The target was the transcription elongation factor GreA from the Patescibacteria group.

Target sequence: MSFNNNQSYITKGGLIKLKNELNDLINVERKKIAERIQEAKELGDLSENAEYATAKEEQSFLEMRIMEIDSVIKNAVLIDEQSPSKNIVNVGSTVRFEDEAGQMREYQIVGSREADPCAGKISNESPIGRAFLGKKIGETVEFQAPKGAVKFKILDIN

Starting binder: GESEEEKKERFQKFARRLINILLSTVQNALEYDDEEERDEAYEYLKKQGEEFKKFMEEFREYVDDEIEELYEKFEKYLEKLKNR

The two are predicted to dock like this:
């Protein structure tokens, strides 16, 4: 499996979560909004019915969310369900590295929907995440930041 | 309640995210070696593009030039995928 800048990588567990969310949107939330629209219709004057207009708009946003999740699932590439290999950086790997200032830092490479930079969880689709994927201990990771090229040296992979 | 400006911003954020995912997907599909995979991707992306266009028409007053340009770019890549 080759890494590609235009692909989303996801674990089996992450994929299951997305499929469960999609199922809830389709089978629960879609029905709820349809009922809300029907109740608004029963008020009579649709041209001045703010509840009907609001419900129709929320239905459209719900459909856009369904479409987004479906597209993410369709474009996702499954990665190994086993523990991340210590040989190379994969999605799920925790990488300890030395930045240009010589400071030790640690990131976990995760899927885009799991990203939380404040907690050290970096998206595999971010410039940093893409630069780490496929690298080995001792290799230098280079990526383009707003201030110019940045280089990190990988110290450990867990 | 959500103001009209807040609703416009919510739509625009959502639409940009979605059309960029579709752009990324069609760009990936252009690189597939297998003809059957390209054909399947085309049919899927064609359907998704049609649905996105419906959203743009429904929220026409919120569609800015950037969203329109991204959609046009997606359509061009989709046509390239069709002609492969």

Every structure and outcome described here was computed by a prediction model, and none was measured in a laboratory.

The first mutant carried T25D, N28L and Q48K, and it ranked worse than the starting binder, which remained the parent. On binder helix 1, Asp25 gained a hydrogen bond to target Asn75, but Leu28 could not make the hydrogen bonds that Asn28 had made to Asn75 and the Asn6 backbone, and it rested on target Gln7 instead. On helix 2, Lys48 exchanged a hydrogen bond to target Ser71 for a salt bridge with Asp70. The new polar contacts apparently did not repay these losses and some lost packing elsewhere.

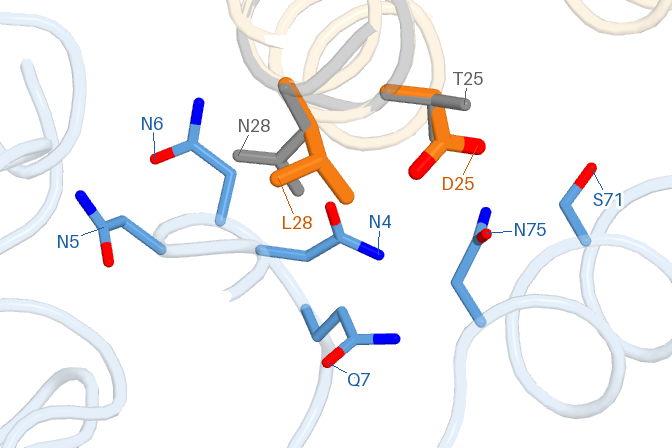
N28L and T25D near target Asn6, Gln7 and Asn75, with the old binder laid onto the new pose, old side chains in gray, new ones in orange and target residues in blue. Here and below, any dashes link polar atoms that lie close in one sampled model; only those that persist from model to model count as bonds in the text.

T25N, Q48F and E51K together gave a large predicted gain. Binder Thr25 had only grazed target Asn75, whereas Asn25 hydrogen-bonded to target Ser71. Phe48 gave up the glutamine's bond to that serine but spread across target Met64, Met67 and Ser71, while Lys51 lay against Met67 as the glutamate had. Flexible methionine side chains fit well against aromatic rings, so better coverage of this patch is a plausible explanation, although no mutation was tested alone. This mutant became the parent.

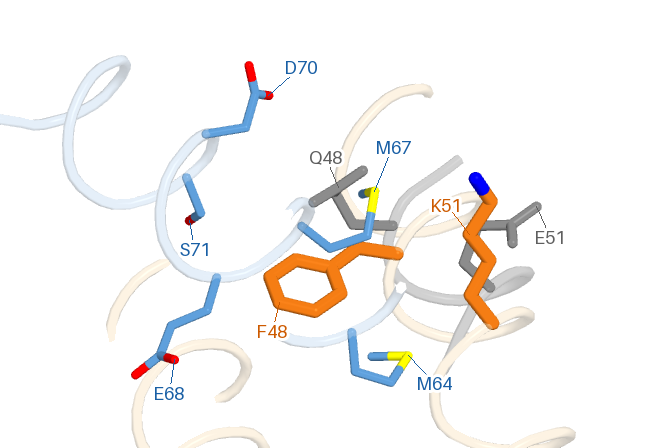
Q48F and E51K beside target Met64, Met67, Asp70 and Ser71.

With L18K, I21F and N28F, predicted binding was sharply reduced. The mutant could not be placed reliably on the target, leaving only the old contacts to interpret. In the parent, Leu18 had packed against target Met64 and Glu68, and Ile21 against Glu68, while Asn28 made little contact. Burying a charge and adding a bulky ring on neighboring turns of helix 1 may have spoiled that fit.

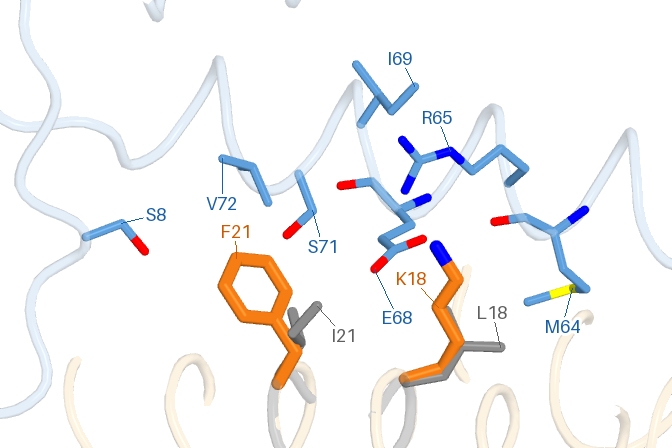
L18K and I21F laid onto the parent's pose, near target Met64, Glu68 and Ser71.

The mutant combining K7R, R17K and N28E ranked far worse. Arg7 and Lys17 preserved the binder's salt bridges to target Glu57 and Glu68, respectively, and Glu28, like the asparagine before it, only skimmed the target's N-terminal segment. Binder Ile21 did come away from target Glu68, and binder Phe48 from Ser71, but these modest changes do not readily explain so large a drop.

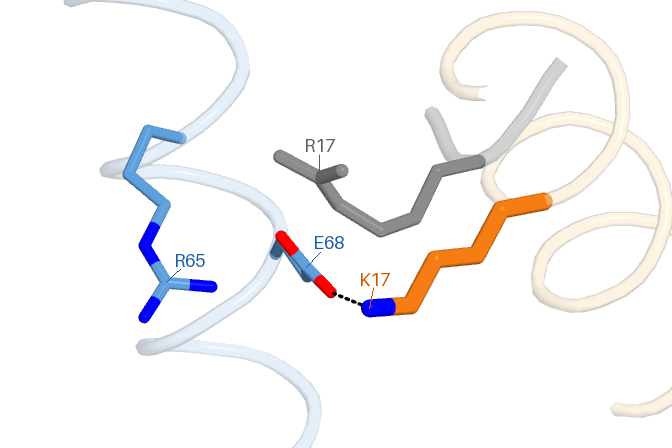
R17K with target Arg65 and Glu68.

L18M, Y32F, F48T and E58I produced a large predicted loss. Where binder Phe48 had covered target Met64, Met67 and Ser71, the small Thr48 reached only Met67. Met18 shifted from target Met64 to Met67, Ile58 could not keep the glutamate's hydrogen bond to target Ser60, and binder position 32 stayed peripheral. Thinner coverage of the methionines and lost hydrogen bonding may both have contributed.

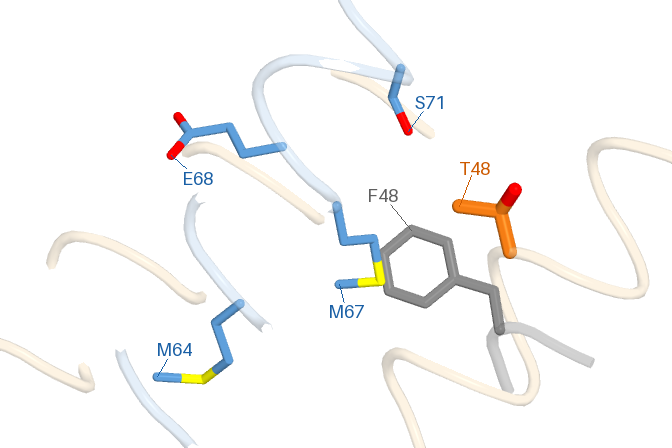
F48T facing target Met64, Met67, Glu68 and Ser71.

Next came F14H, L18R, N28F and E58K, a mutant expected to be a much weaker binder. No dependable arrangement of the complex emerged. The parent's Phe14 had lain against target Phe61, Met64 and Arg65, its Leu18 had also touched Met64, and its Glu58 had bonded to Ser60. A positive charge at binder position 18 was again a suspect, although N28F had accompanied it both times.

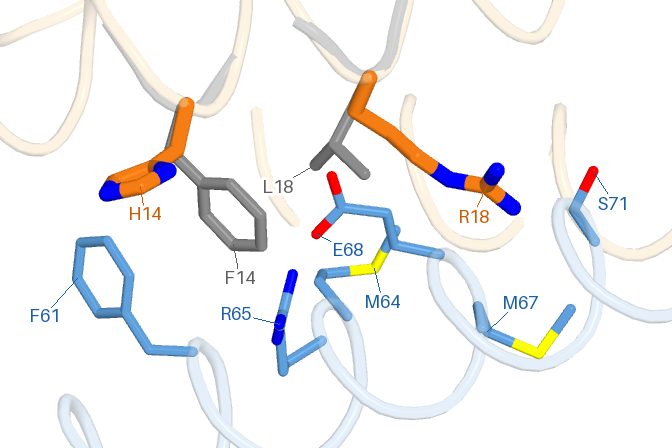
F14H and L18R laid onto the parent's pose, beside target Phe61, Met64, Arg65 and Glu68.

F11Y, I21R and F59P greatly reduced predicted binding, and the binder's placement was again uncertain. Binder Phe11 and Phe59 had both contacted target Phe61, the latter from the loop after helix 2. Proline removed a ring there and may have distorted the backbone, while arginine put a long, charged side chain where Ile21 had packed on target Glu68. Either could have disrupted the interface.

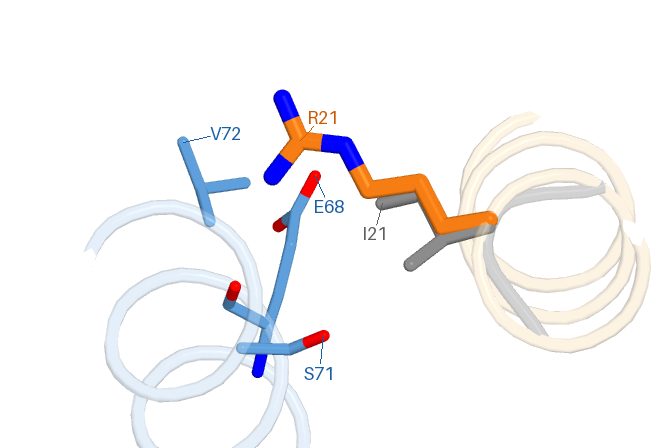
I21R laid onto the parent's pose, near target Glu68, Ser71 and Val72.

A mutant with R17N, S24N, Y32L and F59M ranked far below the parent. Binder Arg17's salt bridge to target Glu68 became a hydrogen bond from the neutral Asn17, and binder Ile21 lost its packing on the same glutamate. Asn24 gained a hydrogen bond to target Asn6, Leu32 made no lasting contact, and Met59 still touched target Glu57 and Phe61. A looser hold on Glu68, or the missing ring at binder position 59, could have outweighed the new bond.

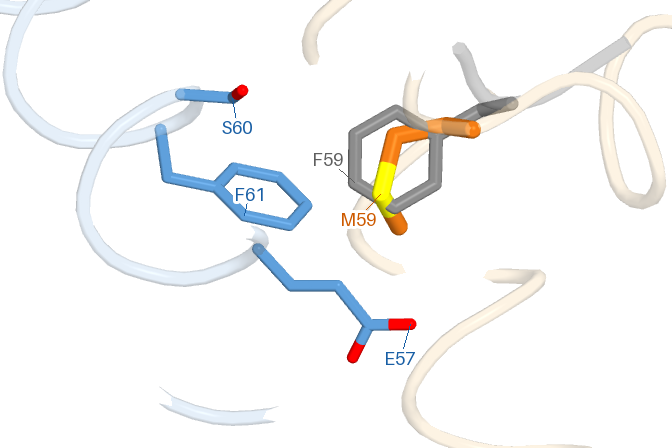
F59M against target Glu57, Ser60 and Phe61.

Introducing I21M, N25D, K51A and F59H led to a large predicted loss. Locally, little looked amiss: Met21 reached target Glu68 and Ser71, Asp25 kept the bond to Ser71, and His59 bonded to target Ser60 while staying on Phe61. The short Ala51, however, largely let go of target Met67. The whole binder also shifted, breaking the salt bridge from its Lys7 to target Glu57 and moving its Arg10 from target Glu58 to Glu57, so the cost may have been spread across the interface.

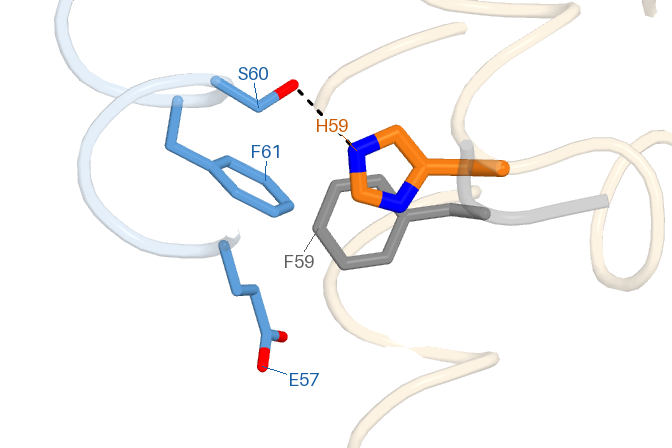
F59H alongside target Glu57, Ser60 and Phe61.

With F14Q, I19L, F52L and F55I, predicted binding was improved. Gln14 kept the phenylalanine's packing on target Phe61 and Met64 and added a hydrogen bond to the Phe61 backbone. Leu52 stayed on target Met64, Ile55 retained target Ser60 but left Phe61 and Met64, and binder position 19 remained out of contact. Elsewhere, binder Phe11 gained packing on Met64 and binder Arg17 on Glu68, although hydrogen bonds to target Asp70 and Ser71 were lost. Trimming several bulky rings may have let the helices settle more comfortably. All these mutations were carried forward in the new parent.

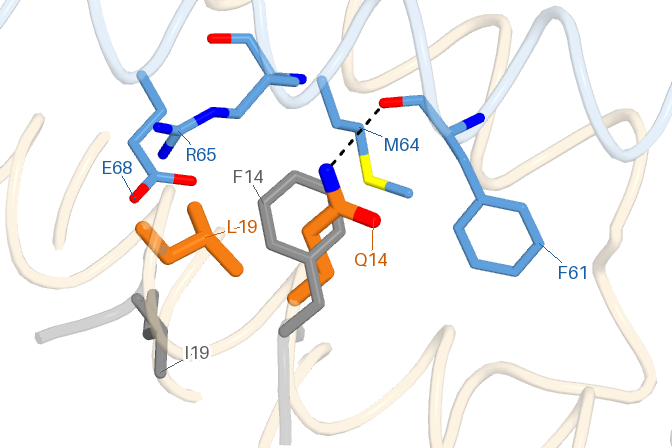
F14Q and I19L, shown with target Phe61, Met64, Arg65 and Glu68.

F11Y, S24A and F59W left predicted binding essentially unchanged, so the parent was kept. Tyr11 covered target Phe61 and Met64 as the phenylalanine had, and Ala24 still touched target Asn6. Trp59 lost target Lys56 but stayed on Glu57 and Ser60, adding a hydrogen bond to the serine. Binder positions 11 and 59 thus seemed to tolerate other large aromatic side chains.

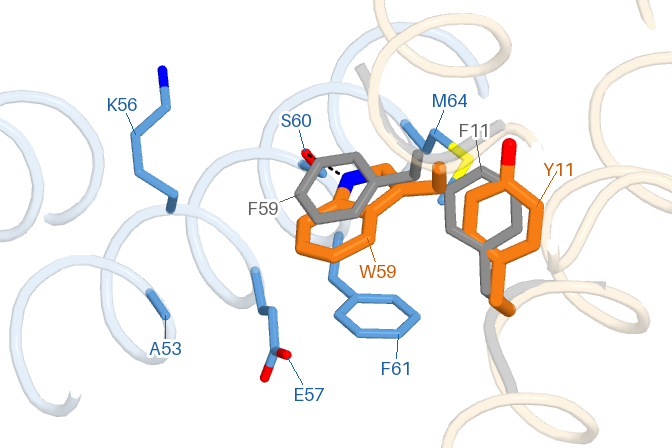
F59W and F11Y near target Glu57, Ser60, Phe61 and Met64.

The mutant bearing L22M, Y32E and L52E was expected to bind much more weakly. Binder positions 22 and 32 had little or no target contact before or after. Glu52 still lay against target Met64, but it placed a carboxylate where leucine had offered a nonpolar surface. The cost of stripping water from that charge is a likely explanation, and new hydrogen bonds from binder Ser24 and Asn28 to the backbone of target Asn6 did not rescue the mutant.

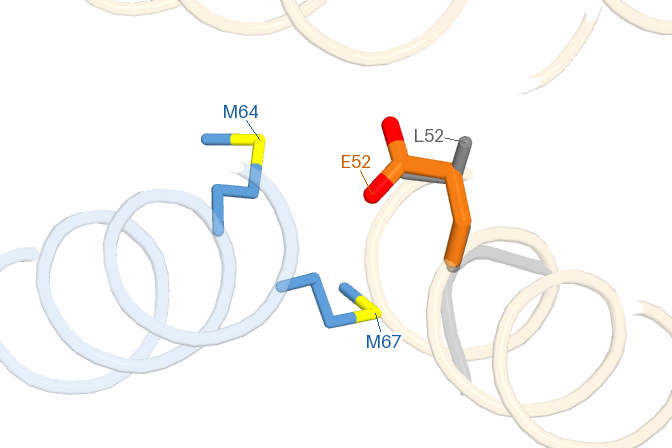
L52E beside target Met64 and Met67.

R10F, S24H, Y44D and L52I ranked worse as a group. Phe10 and Ile52 kept their predecessors' contacts with target Phe61 and Met64, respectively, and His24 added a hydrogen bond to the backbone of target Asn6. Asp44 replaced tyrosine's packing on target Lys74 with a salt bridge. An exposed ion pair can be worth less than a ring lying along a lysine, but the contacts gave no clear cause.

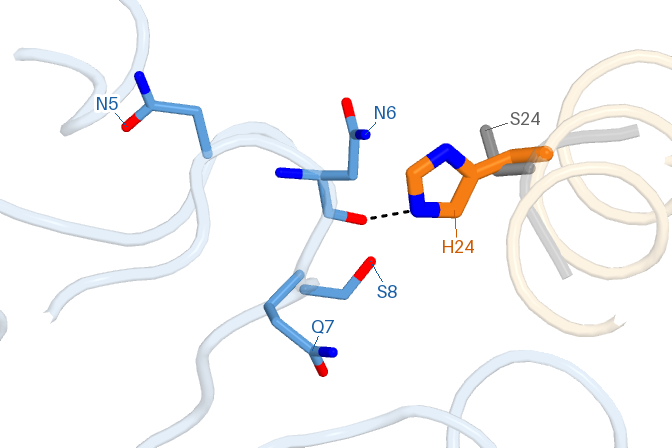
S24H next to target Asn5, Asn6, Gln7 and Ser8.

For E4D, F11Y, I21L and F59R, the result was a large predicted loss. Asp4 no longer sat near the like charge of target Glu57, Tyr11 kept the parent's contacts, and Leu21 touched target Glu68, Ser71 and Val72 just as isoleucine had. Arg59 formed a salt bridge with Glu57 but gave up packing on target Lys56 and Ser60. Since F11Y had been tolerated in another combination, suspicion fell mainly on the lost ring at binder position 59 or the altered branching at 21.

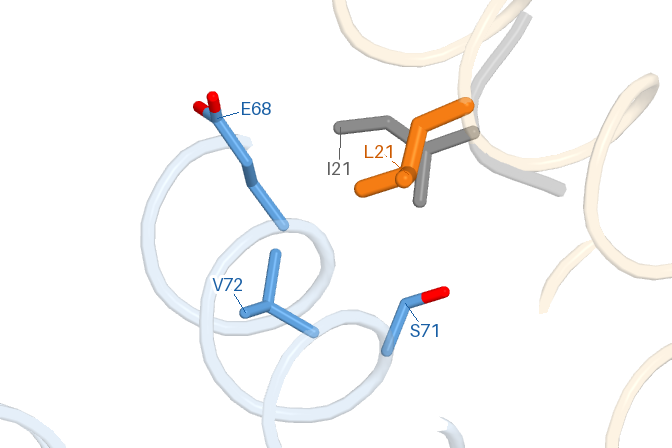
I21L against target Glu68, Ser71 and Val72.

A mutant with L18V, N28L and F48K ranked about level with the parent and was not adopted. Val18 retained leucine's contacts with target Met64, Met67 and Glu68. Leu28 lost the hydrogen bond to target Asn75 but packed against Asn6, Gln7 and Asn75, and Lys48 traded packing on target Met67 and Asp70 for a salt bridge with Asp70. A ring at binder position 48 was therefore dispensable in this combination, though gains and losses may have cancelled.

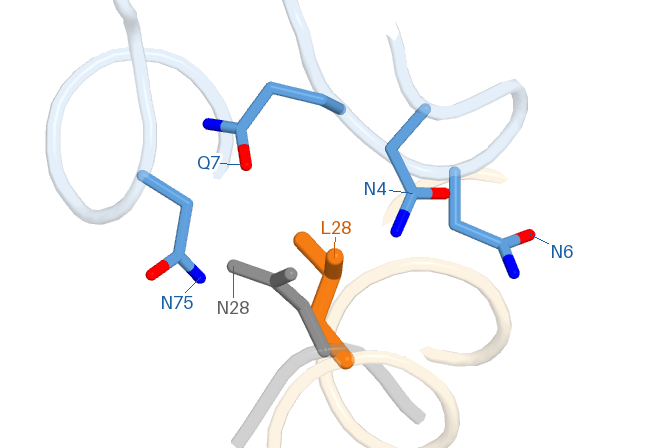
N28L among target Asn4, Asn6, Gln7 and Asn75.

The best design overall carried F14Q, I19L, T25N, Q48F, E51K, F52L and F55I. It ranked far better than the starting binder, and its interface was predicted with confidence.

Final binder: GESEEEKKERFQKQARRLLNILLSNVQNALEYDDEEERDEAYEYLKKFGEKLKKIMEEFREYVDDEIEELYEKFEKYLEKLKNR

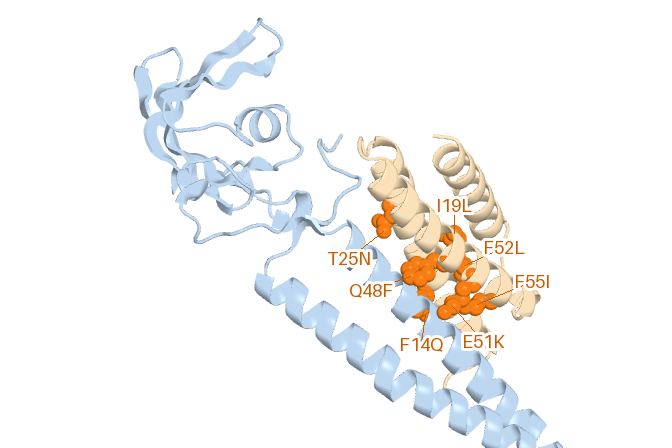
The whole final complex, with the target in pale blue, the binder in pale orange and side chains that differ from the start as orange spheres.

Because mutations always came in groups, preferences at single positions remain inferences. The predictions favored a binder that covered target Phe61, Met64 and Met67 with mostly nonpolar side chains: an aromatic at position 11, leucine or valine at 18, and leucine at 52. Glutamine suited position 14, where it both packed and hydrogen-bonded, alongside isoleucine at 55. Position 48 could use phenylalanine on target Met67 or, in one setting, lysine paired with Asp70. Flanking this core, the predictions favored isoleucine at 21 and a large aromatic at 59.

Around the rim, the favored design paired binder Lys7, Arg17, Lys51 and Glu58 with target Glu57, Glu68, Glu63 and Lys56, respectively. Its Asn25 and Asn28 bonded to target Asn75, and its Tyr44 lay on target Lys74. The predictions argued against placing charges at binder positions 18 and 52, replacing Arg17 or Ile21, removing the large ring at 59, or counting on an extra peripheral hydrogen bond to make up for a disturbed core.